The target was a YCII-related domain-containing protein with the sequence: MQYVIVARDAPSALERRLAARGTHMEGIRARKQVGEIVDGGAILDEDGHMVGSIVMCEFPDRASLDAYLADEIYAREKIWDDIQIYPFRRVDWSALMGQTV

The starting design was an 88-residue minibinder with the sequence: SELERLFADLDREQVKLERLLREVAGAATSPSSPFGQAADLTRSMLGVVAHIKKMLRRNGSPANVAFYRRAFDRQVRQHRADVRRALQ

Backbone model:
Amino acid sequence: MQYVIVARDAPSALERRLAARGTHMEGIRARKQVGEIVDGGAILDEDGHMVGSIVMCEFPDRASLDAYLADEIYAREKIWDDIQIYPFRRVDWSALMGQTV
Amino acid sequence: SELERLFADLDREQVKLERLLREVAGAATSPSSPFGQAADLTRSMLGVVAHIKKMLRRNGSPANVAFYRRAFDRQVRQHRADVRRALQ
């Protein structure tokens, strides 16, 4: 099942986010390799400062998504203070771009 | 069971990766050398194996086994191709 996570940082979280980035990226690496995390990035404000994250992901079930969030340092340390999760369906680009009829 | 077979395959691959890592790390003159790059790729793949085992220990349902079987088989192929490319 596919999900999108829309997370917003706590108002004064930027220093804590930067300090935790290494751990966050290590947790992301294996999850990207196994196909749990598909894509994502930082939400920026008008001045280009990081204020949140978007994570597009795919998990076998919701319990696996919950396990990700339990391990995610940005969630554990309350760097993300608002986490919204939506069921999500990505465009199947291979099927769309490969169609001949 | 499919879960037991996947764990057995993960264990066999882990042994192979640990042996390979000792060989290429022992031969590496720097992280950027061909053997250094092969060592980094192999450490990354050991991380994948460890992650899959952790997830299957949490939930060994058929859907999880199928998901991680596909991921494991893909990553085995990718790791072998990447190491071959690094070593020429």
């Amino acid at each position: 099942m596919q999900y999108v996570i829309v997370a917003r940082d706590a108002p004064s979280a930027l220093e804590r986010r930067l300090a935790a980035r290494g751990t966050h990226m290590e947790g992301i690496r294996a999850r990207k390799q196994v196909g749990e995390i598909v894509d994502g990035g930082a939400i920026l404000d008008e001045d280009g400062h990081m204020v949140g994250s978007i994570v597009m992901c795919e998990f076998p079930d919701r319990a696996s998504l919950d396990a990700y969030l339990a391990d995610e340092i940005y969630a554990r340390e309350k760097i993300w203070d608002d986490i919204q999760i939506y069921p999500f369906r990505r465009v199947d680009w291979s099927a769309l771009m490969g169609q001949t009829v | 069971s499919e879960l037991e077979r996947l764990f057995a395959d993960l264990d066999r691959e882990q042994v192979k990766l640990e042996r390979l890592l000792r060989e290429v790390a022992g031969a590496a003159t720097s992280p950027s050398s061909p053997f250094g790059q092969a060592a980094d790729l192999t450490r990354s793949m050991l991380g994948v194996v460890a992650h899959i085992k952790k997830m299957l220990r949490r939930n060994g349902s058929p859907a999880n086994v199928a998901f991680y079987r596909r991921a494991f088989d893909r990553q085995v192929r990718q790791h072998r191709a990447d190491v071959r490319r690094a070593l020429q």

The site comprised two stretches of the target, Arg29 to Glu36 and Glu58 to Asp71, in which nonpolar residues such as Val34 and Pro60 lay among the acidic Glu36, Asp61 and Asp71. The binder faced it with helix 2, helix 3 and the loop between them. All structures and binding outcomes described here were predicted by computation, and none was measured. Each variant was compared with the template, meaning the best design up to that point.

## Variant 1: p.Phe67Trp

The change p.Phe67Trp, in helix 3, was expected to leave binding about as it was. Phe67 had rested on target Glu36 and Pro60, and the larger indole also reached Val34 and Gly35. However, binder Arg74 lost its hydrogen bond to the backbone of target Gln33, which may have offset the broader packing. The starting design remained the template.

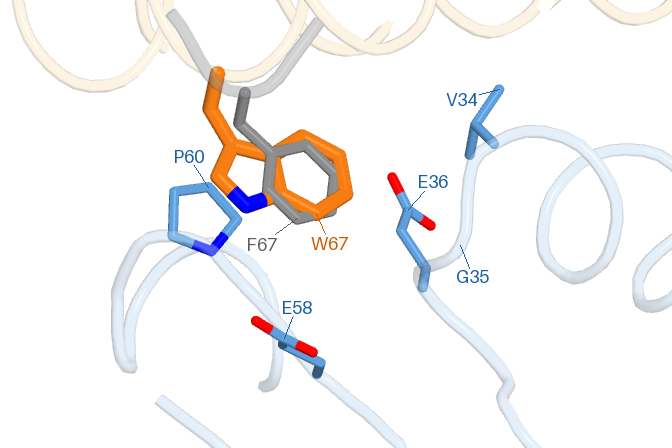
The p.Phe67Trp change beside target Val34, Gly35, Glu36, Glu58 and Pro60, with the old side chain in gray, the new one in orange and target residues in blue. Each close-up shows one of several predicted models, with close polar atoms joined by dashes; the description keeps to bonds found in a majority of the models.

## Variant 2: p.Tyr68Ser and p.Gln75Met

Against the template, the variant combining p.Tyr68Ser and p.Gln75Met lost on predicted affinity. In helix 3, Tyr68 had packed against and hydrogen-bonded to target Glu36, and Gln75 had packed against target Gln33 while bonding to its backbone. The variant could not be placed reliably on the target. Serine is much shorter than tyrosine and methionine lacks an amide, so either change could have been responsible.

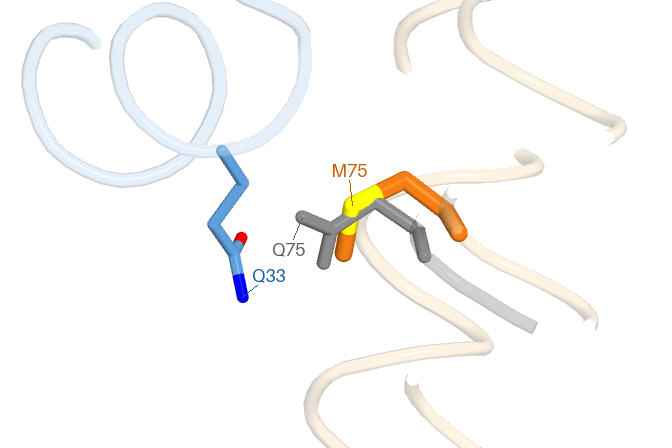
The p.Gln75Met change beside target Gln33.

## Variant 3: p.Val48Ile

Under p.Val48Ile, computed affinity for the target went down. Val48, in helix 2, had lain against target Gln33. Isoleucine adds only one carbon, which suggested little tolerance for extra bulk here, although no dependable model of the complex was obtained to support that reading.

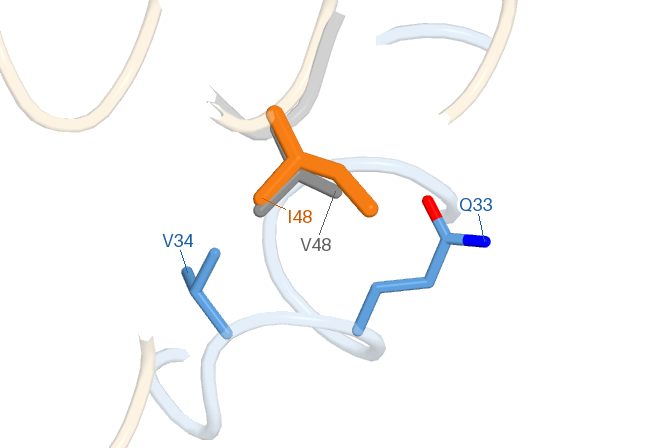
The p.Val48Ile change near target Ala30, Gln33 and Val34.

## Variant 4: p.Met55Leu

The affinity of the p.Met55Leu variant was estimated to be far lower than that of the template. Met55, in helix 2, had only grazed target Arg31, Glu36 and Ser64, and the variant's binding geometry was uncertain. Such light contacts did not explain so large a loss. Possibly the flexible, unbranched methionine fitted where a branched side chain could not.

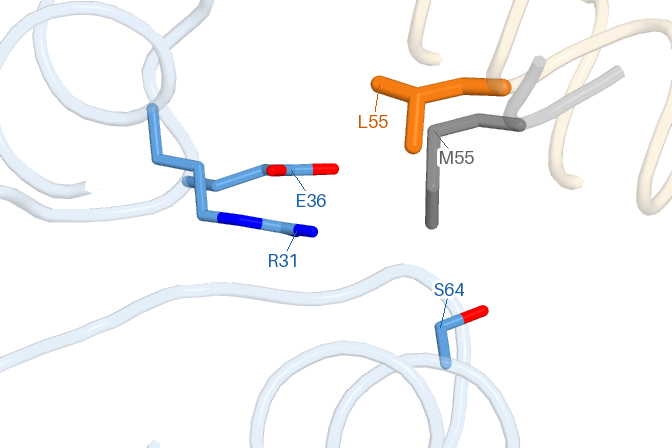
The p.Met55Leu change with target Arg31, Glu36 and Ser64.

## Variant 5: p.Ser61His

The binder bearing p.Ser61His was predicted to engage the target less tightly than the template did. Ser61, in the binder's loop, had been in marginal contact with target Asp61, whereas histidine found no consistent partner. Binder Arg58 also ceased to lie near the like charge of target Arg31, so the contacts offered no clear cause. A small residue may simply have suited the loop better.

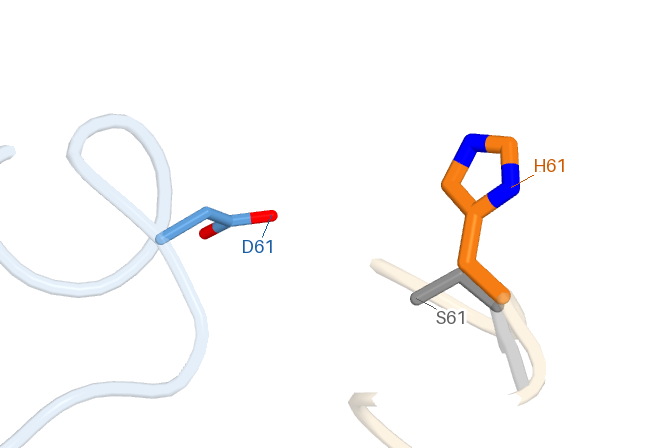
The p.Ser61His change next to target Asp61.

## Variant 6: p.Asn59Val and p.Phe67Trp

Together, p.Asn59Val and p.Phe67Trp were expected to improve binding greatly. In the loop, Asn59 had hydrogen-bonded to target Asp61, while valine instead packed against target Ala63, a good match for a small nonpolar side chain. Trp67 kept the contacts with target Glu36 and Pro60 and added Gly35 and Glu58, and binder Arg74 again lost its bond to the target's Gln33 backbone.

Because tryptophan alone had made little difference, the gain probably depended on Val59, either by itself or in concert with Trp67. This variant became the template.

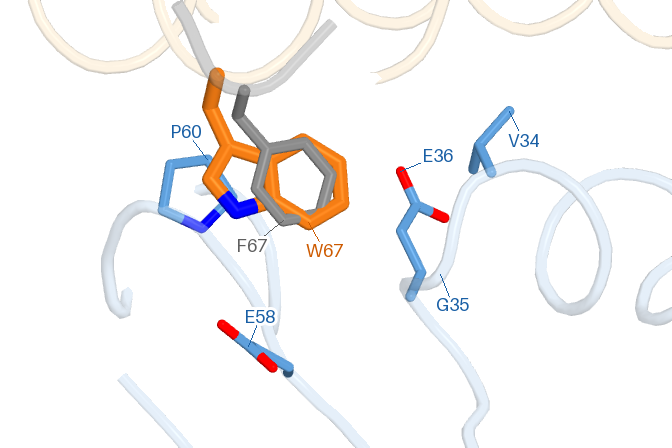
The p.Phe67Trp change with target Val34, Gly35, Glu36, Glu58 and Pro60.

## Variant 7: p.Val48Ile

Against the new template, the p.Val48Ile variant lost on modelled affinity. Ile48 lay against target Gln33 just as valine had, so the added carbon brought no new partner. The contacts did not account for the decline, but valine had now been preferred in two backgrounds and was retained.

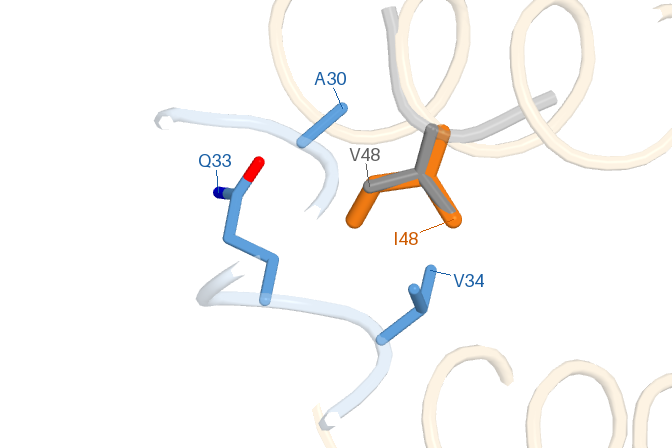
The p.Val48Ile change alongside target Ala30, Gln33 and Val34.

## Variant 8: p.Val59Arg

With p.Val59Arg, predicted affinity fell. Arginine preserved valine's contact with target Ala63 and also packed against target Asp61, forming a salt bridge. Elsewhere, binder Arg58 gained a hydrogen bond to the backbone of target Ala67, while binder Met55 lost its packing against target Ser64. An exposed salt bridge often yields little once the cost of shedding water is paid, and this one may not have compensated for the disturbed packing.

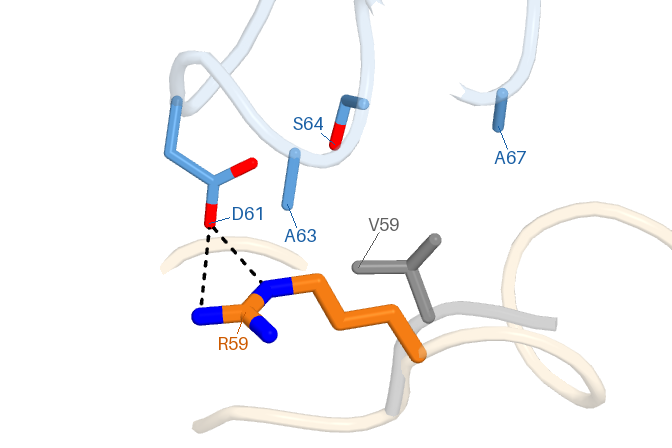
The p.Val59Arg change among target Asp61, Ala63, Ser64 and Ala67.

## Variant 9: p.Trp67Asn and p.Arg74Lys

The affinity of the variant carrying p.Trp67Asn and p.Arg74Lys was estimated to be far below the template's. Trp67 had covered target Gly35, Glu36, Glu58 and Pro60, and Arg74, further along helix 3, had bonded to the backbone of target Val34. No trustworthy bound arrangement emerged. Removal of the broad aromatic surface was a plausible cause, but its effect could not be separated from that of the lysine.

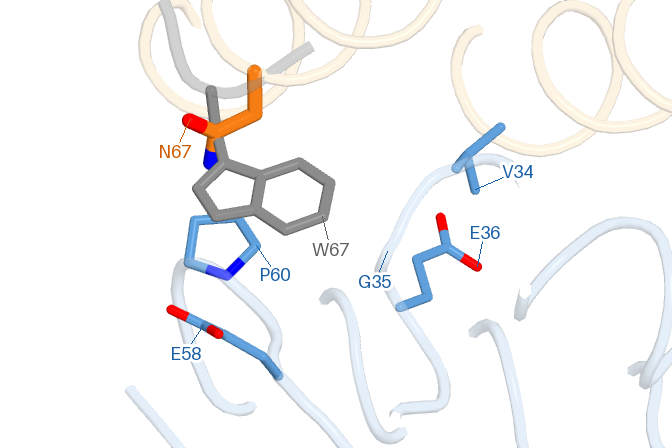
The p.Trp67Asn change near target Val34, Gly35, Glu36, Glu58 and Pro60.

## Variant 10: p.Asn64His and p.Trp67Phe

The binder bearing p.Asn64His and p.Trp67Phe was modelled as engaging the target far less tightly than the template did. In helix 3, His64 still touched target Pro60 but lacked the hydrogen bond that Asn64 had made to target Ser64. Phe67 retained target Glu36, Glu58 and Pro60 but no longer reached Gly35.

Binder Arg58 gained packing against target Ala67, and binder Arg74 recovered its bond to the target's Gln33 backbone. Crowding by histidine, the smaller ring at position 67, or both may have outweighed these additions.

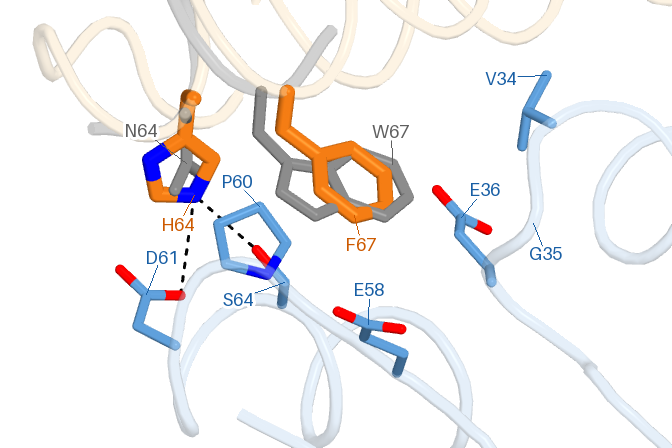
The p.Trp67Phe and p.Asn64His changes with target Val34, Gly35, Glu36, Glu58, Pro60, Asp61 and Ser64.

## Variant 11: p.Met55Asn

The change p.Met55Asn was expected to weaken binding severely. In this template Met55 packed against target Ser64 and Ala67, whereas the variant had no well-defined position on the target. Asparagine is shorter and more polar, and it probably could not supply the same reach or nonpolar surface.

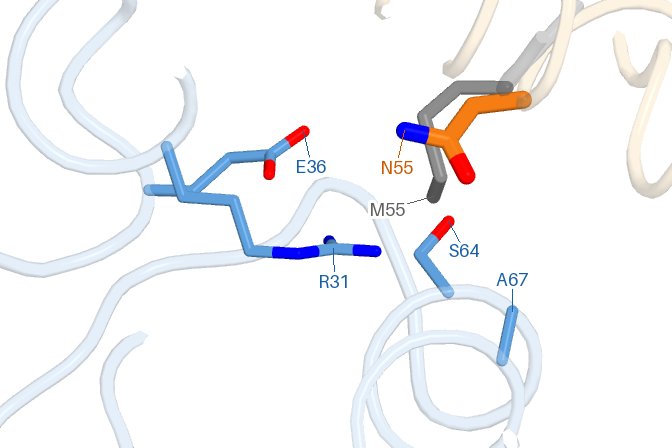
The p.Met55Asn change beside target Arg31, Glu36, Ser64 and Ala67.

## Variant 12: p.Met55Leu and p.Ser61Arg

Against the template, the variant with p.Met55Leu and p.Ser61Arg lost heavily on computed affinity. It replaced the methionine lying against target Ser64 and Ala67 and the loop serine that brushed target Asp61, and the resulting model was too uncertain to assign new contacts. The outcome echoed that of p.Met55Leu alone, suggesting that hydrophobicity was not sufficient at position 55, although the arginine may also have contributed.

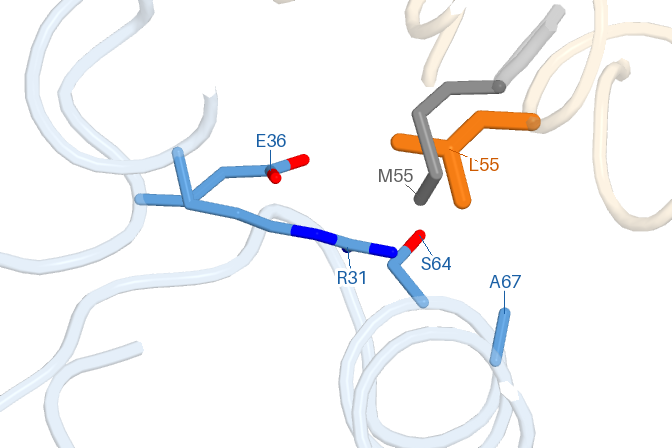
The p.Met55Leu change among target Arg31, Glu36, Ser64 and Ala67.

## Variant 13: p.Asn64Ala

Under p.Asn64Ala, predicted affinity for the target went up. Alanine gave up the hydrogen bond to target Ser64 but stayed against target Pro60. Nearby, binder Ser61 gained a hydrogen bond to target Asp61 and binder Tyr68 gained packing on Pro60, while binder Arg58 no longer lay close to the positive charge of target Arg31. A smaller, helix-favoring residue may have let its neighbors settle more closely on the target. This variant became the template.

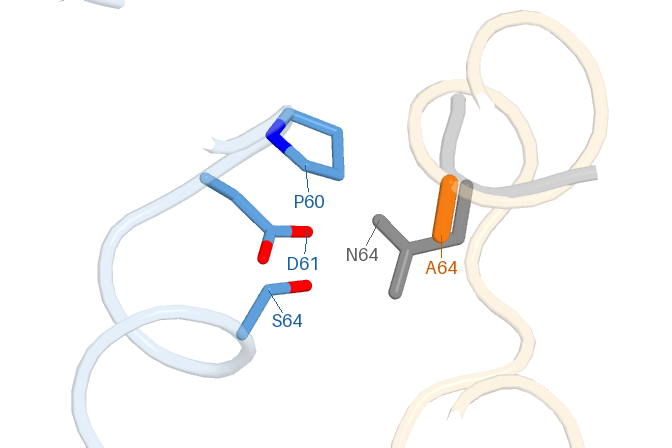
The p.Asn64Ala change next to target Pro60, Asp61 and Ser64.

## Variant 14: p.Tyr68Lys

The affinity of the p.Tyr68Lys variant was estimated to be much lower than that of the template. Tyr68 had hydrogen-bonded to target Glu36 and packed against both it and Pro60, whereas lysine offered only a salt bridge to Glu36. Binder His51 and Met55 also lost their packing against target Glu36 and Ser64, respectively.

Binder Arg58 gained packing on target Asp71, and binder Lys54 was no longer near target Arg31. Even so, charge pairing appeared to be a poor substitute for the aromatic ring.

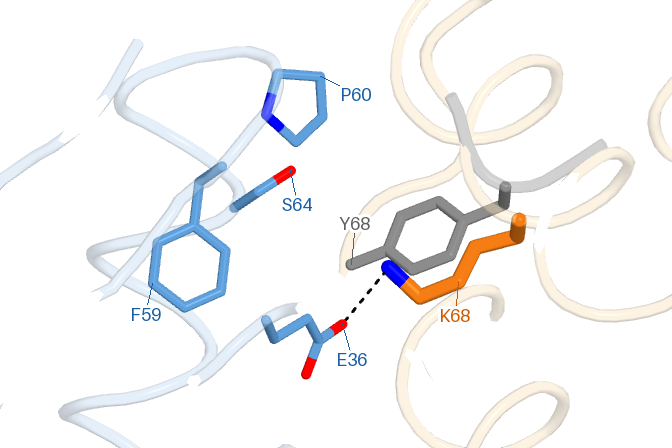
The p.Tyr68Lys change with target Glu36, Phe59, Pro60 and Ser64.

## Variant 15: p.Met55Gln and p.Val59Asp

The binder bearing p.Met55Gln and p.Val59Asp was predicted to hold the target less tightly than the template did. Gln55 lost methionine's packing against target Ser64 and Ala67 and only skimmed Arg31 and Glu36. Asp59 gave up valine's contact with target Ala63 and placed a negative charge near target Asp61, to which binder Ser61 no longer bonded.

Binder Val48 gained contact with target Val34, and binder Arg58 replaced Lys54 in lying near target Arg31. Lost packing and charge repulsion were both plausible causes, and neither change was tested alone.

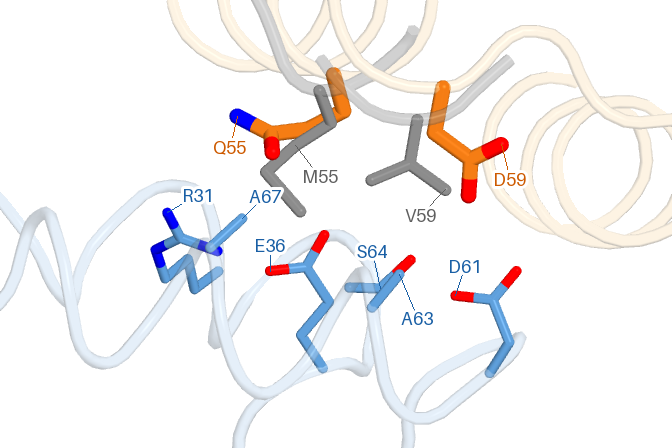
The p.Met55Gln and p.Val59Asp changes near target Arg31, Glu36, Asp61, Ala63, Ser64 and Ala67.

## Variant 16: p.Arg58Lys and p.Tyr68Phe

The pair p.Arg58Lys and p.Tyr68Phe was expected to weaken binding. In helix 2, Lys58 preserved arginine's salt bridge with target Asp71. Phe68 still lay against target Glu36 but could not hydrogen-bond to it, and it lost contact with Pro60. Packing also lapsed between binder His51 and target Glu36 and between binder Trp67 and target Glu58, while binder Lys54 left the vicinity of target Arg31. This pattern pointed toward the missing hydroxyl without excluding a role for the lysine.

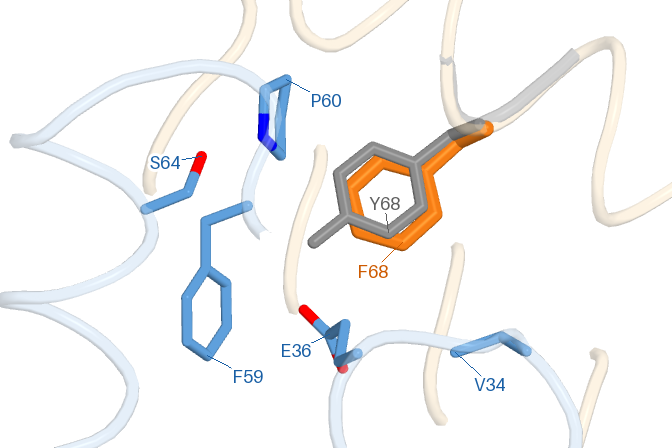
The p.Tyr68Phe change beside target Val34, Glu36, Phe59, Pro60 and Ser64.

## Variant 17: p.Ser44Ala and p.Val59Trp

Against the template, the variant combining p.Ser44Ala and p.Val59Trp lost on predicted affinity. In helix 2, Ala44 exchanged serine's hydrogen bond to target Gln33 for packing against target Arg29. Trp59 kept the contact with target Ala63 and bonded to Asp61, but binder Met55 lost its hold on target Ala67. Either the missing serine bond or displacement by the bulky indole could have accounted for the decline.

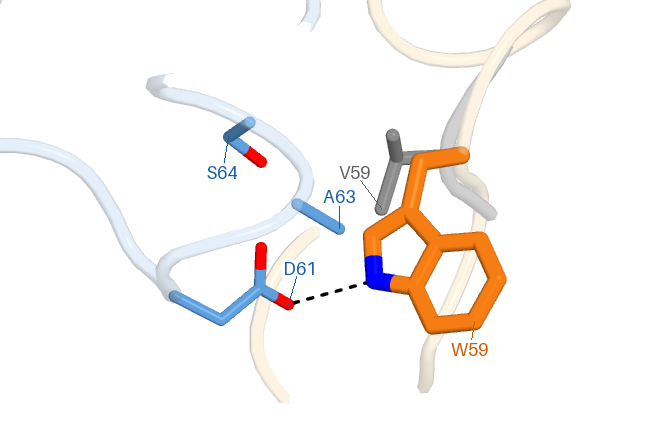
The p.Val59Trp change with target Asp61, Ala63 and Ser64.

## The final design and the target's preferences

The best design overall was variant 13, which carried p.Asn59Val, p.Asn64Ala and p.Phe67Trp. Its interface was modelled with confidence, and it was predicted to bind far better than the starting design. Its sequence was: SELERLFADLDREQVKLERLLREVAGAATSPSSPFGQAADLTRSMLGVVAHIKKMLRRVGSPAAVAWYRRAFDRQVRQHRADVRRALQ

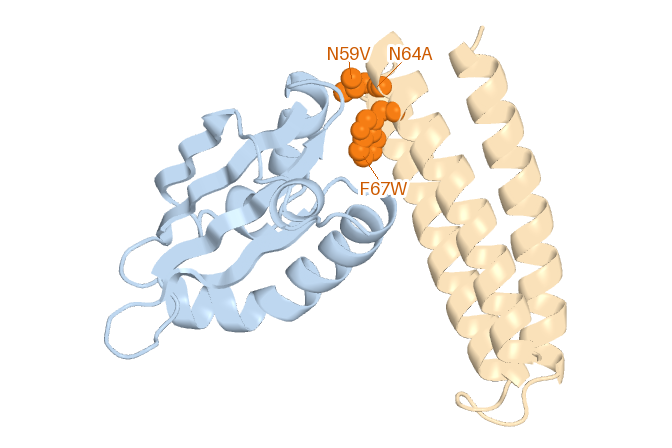
The whole final complex, with the target in pale blue, the binder in pale orange and the side chains that differ from the starting design as orange spheres.

The predictions favored a binder that covered target Glu36 and Pro60 with aromatic side chains from helix 3: tryptophan at position 67, although it brought no gain alone, and tyrosine at 68 for both packing and a hydrogen bond. Around the binder's loop they favored compact residues, with Val59 on target Ala63, Ser61 bonded to target Asp61, and Ala64 on target Pro60. In helix 2 they preferred valine to isoleucine at 48, and every variant that replaced the long, flexible Met55 fared worse.

The rest of the modelled interface was not probed by single changes. Binder Ser44 and Gln75 hydrogen-bonded to target Gln33, binder His51 to target Glu36, and binder Arg74 to the backbone of target Val34, against which binder His51, Ile52 and Ala71 packed. Binder Lys54 and Arg58 paired with target Asp71.

The predictions disfavored charge at binder position 59, bulkier residues at 59, 61 and 64, and loss of the rings at 67 and 68, though some of this evidence came from paired changes. Despite the site's acidic residues, they favored closely fitting packing over additional salt bridges.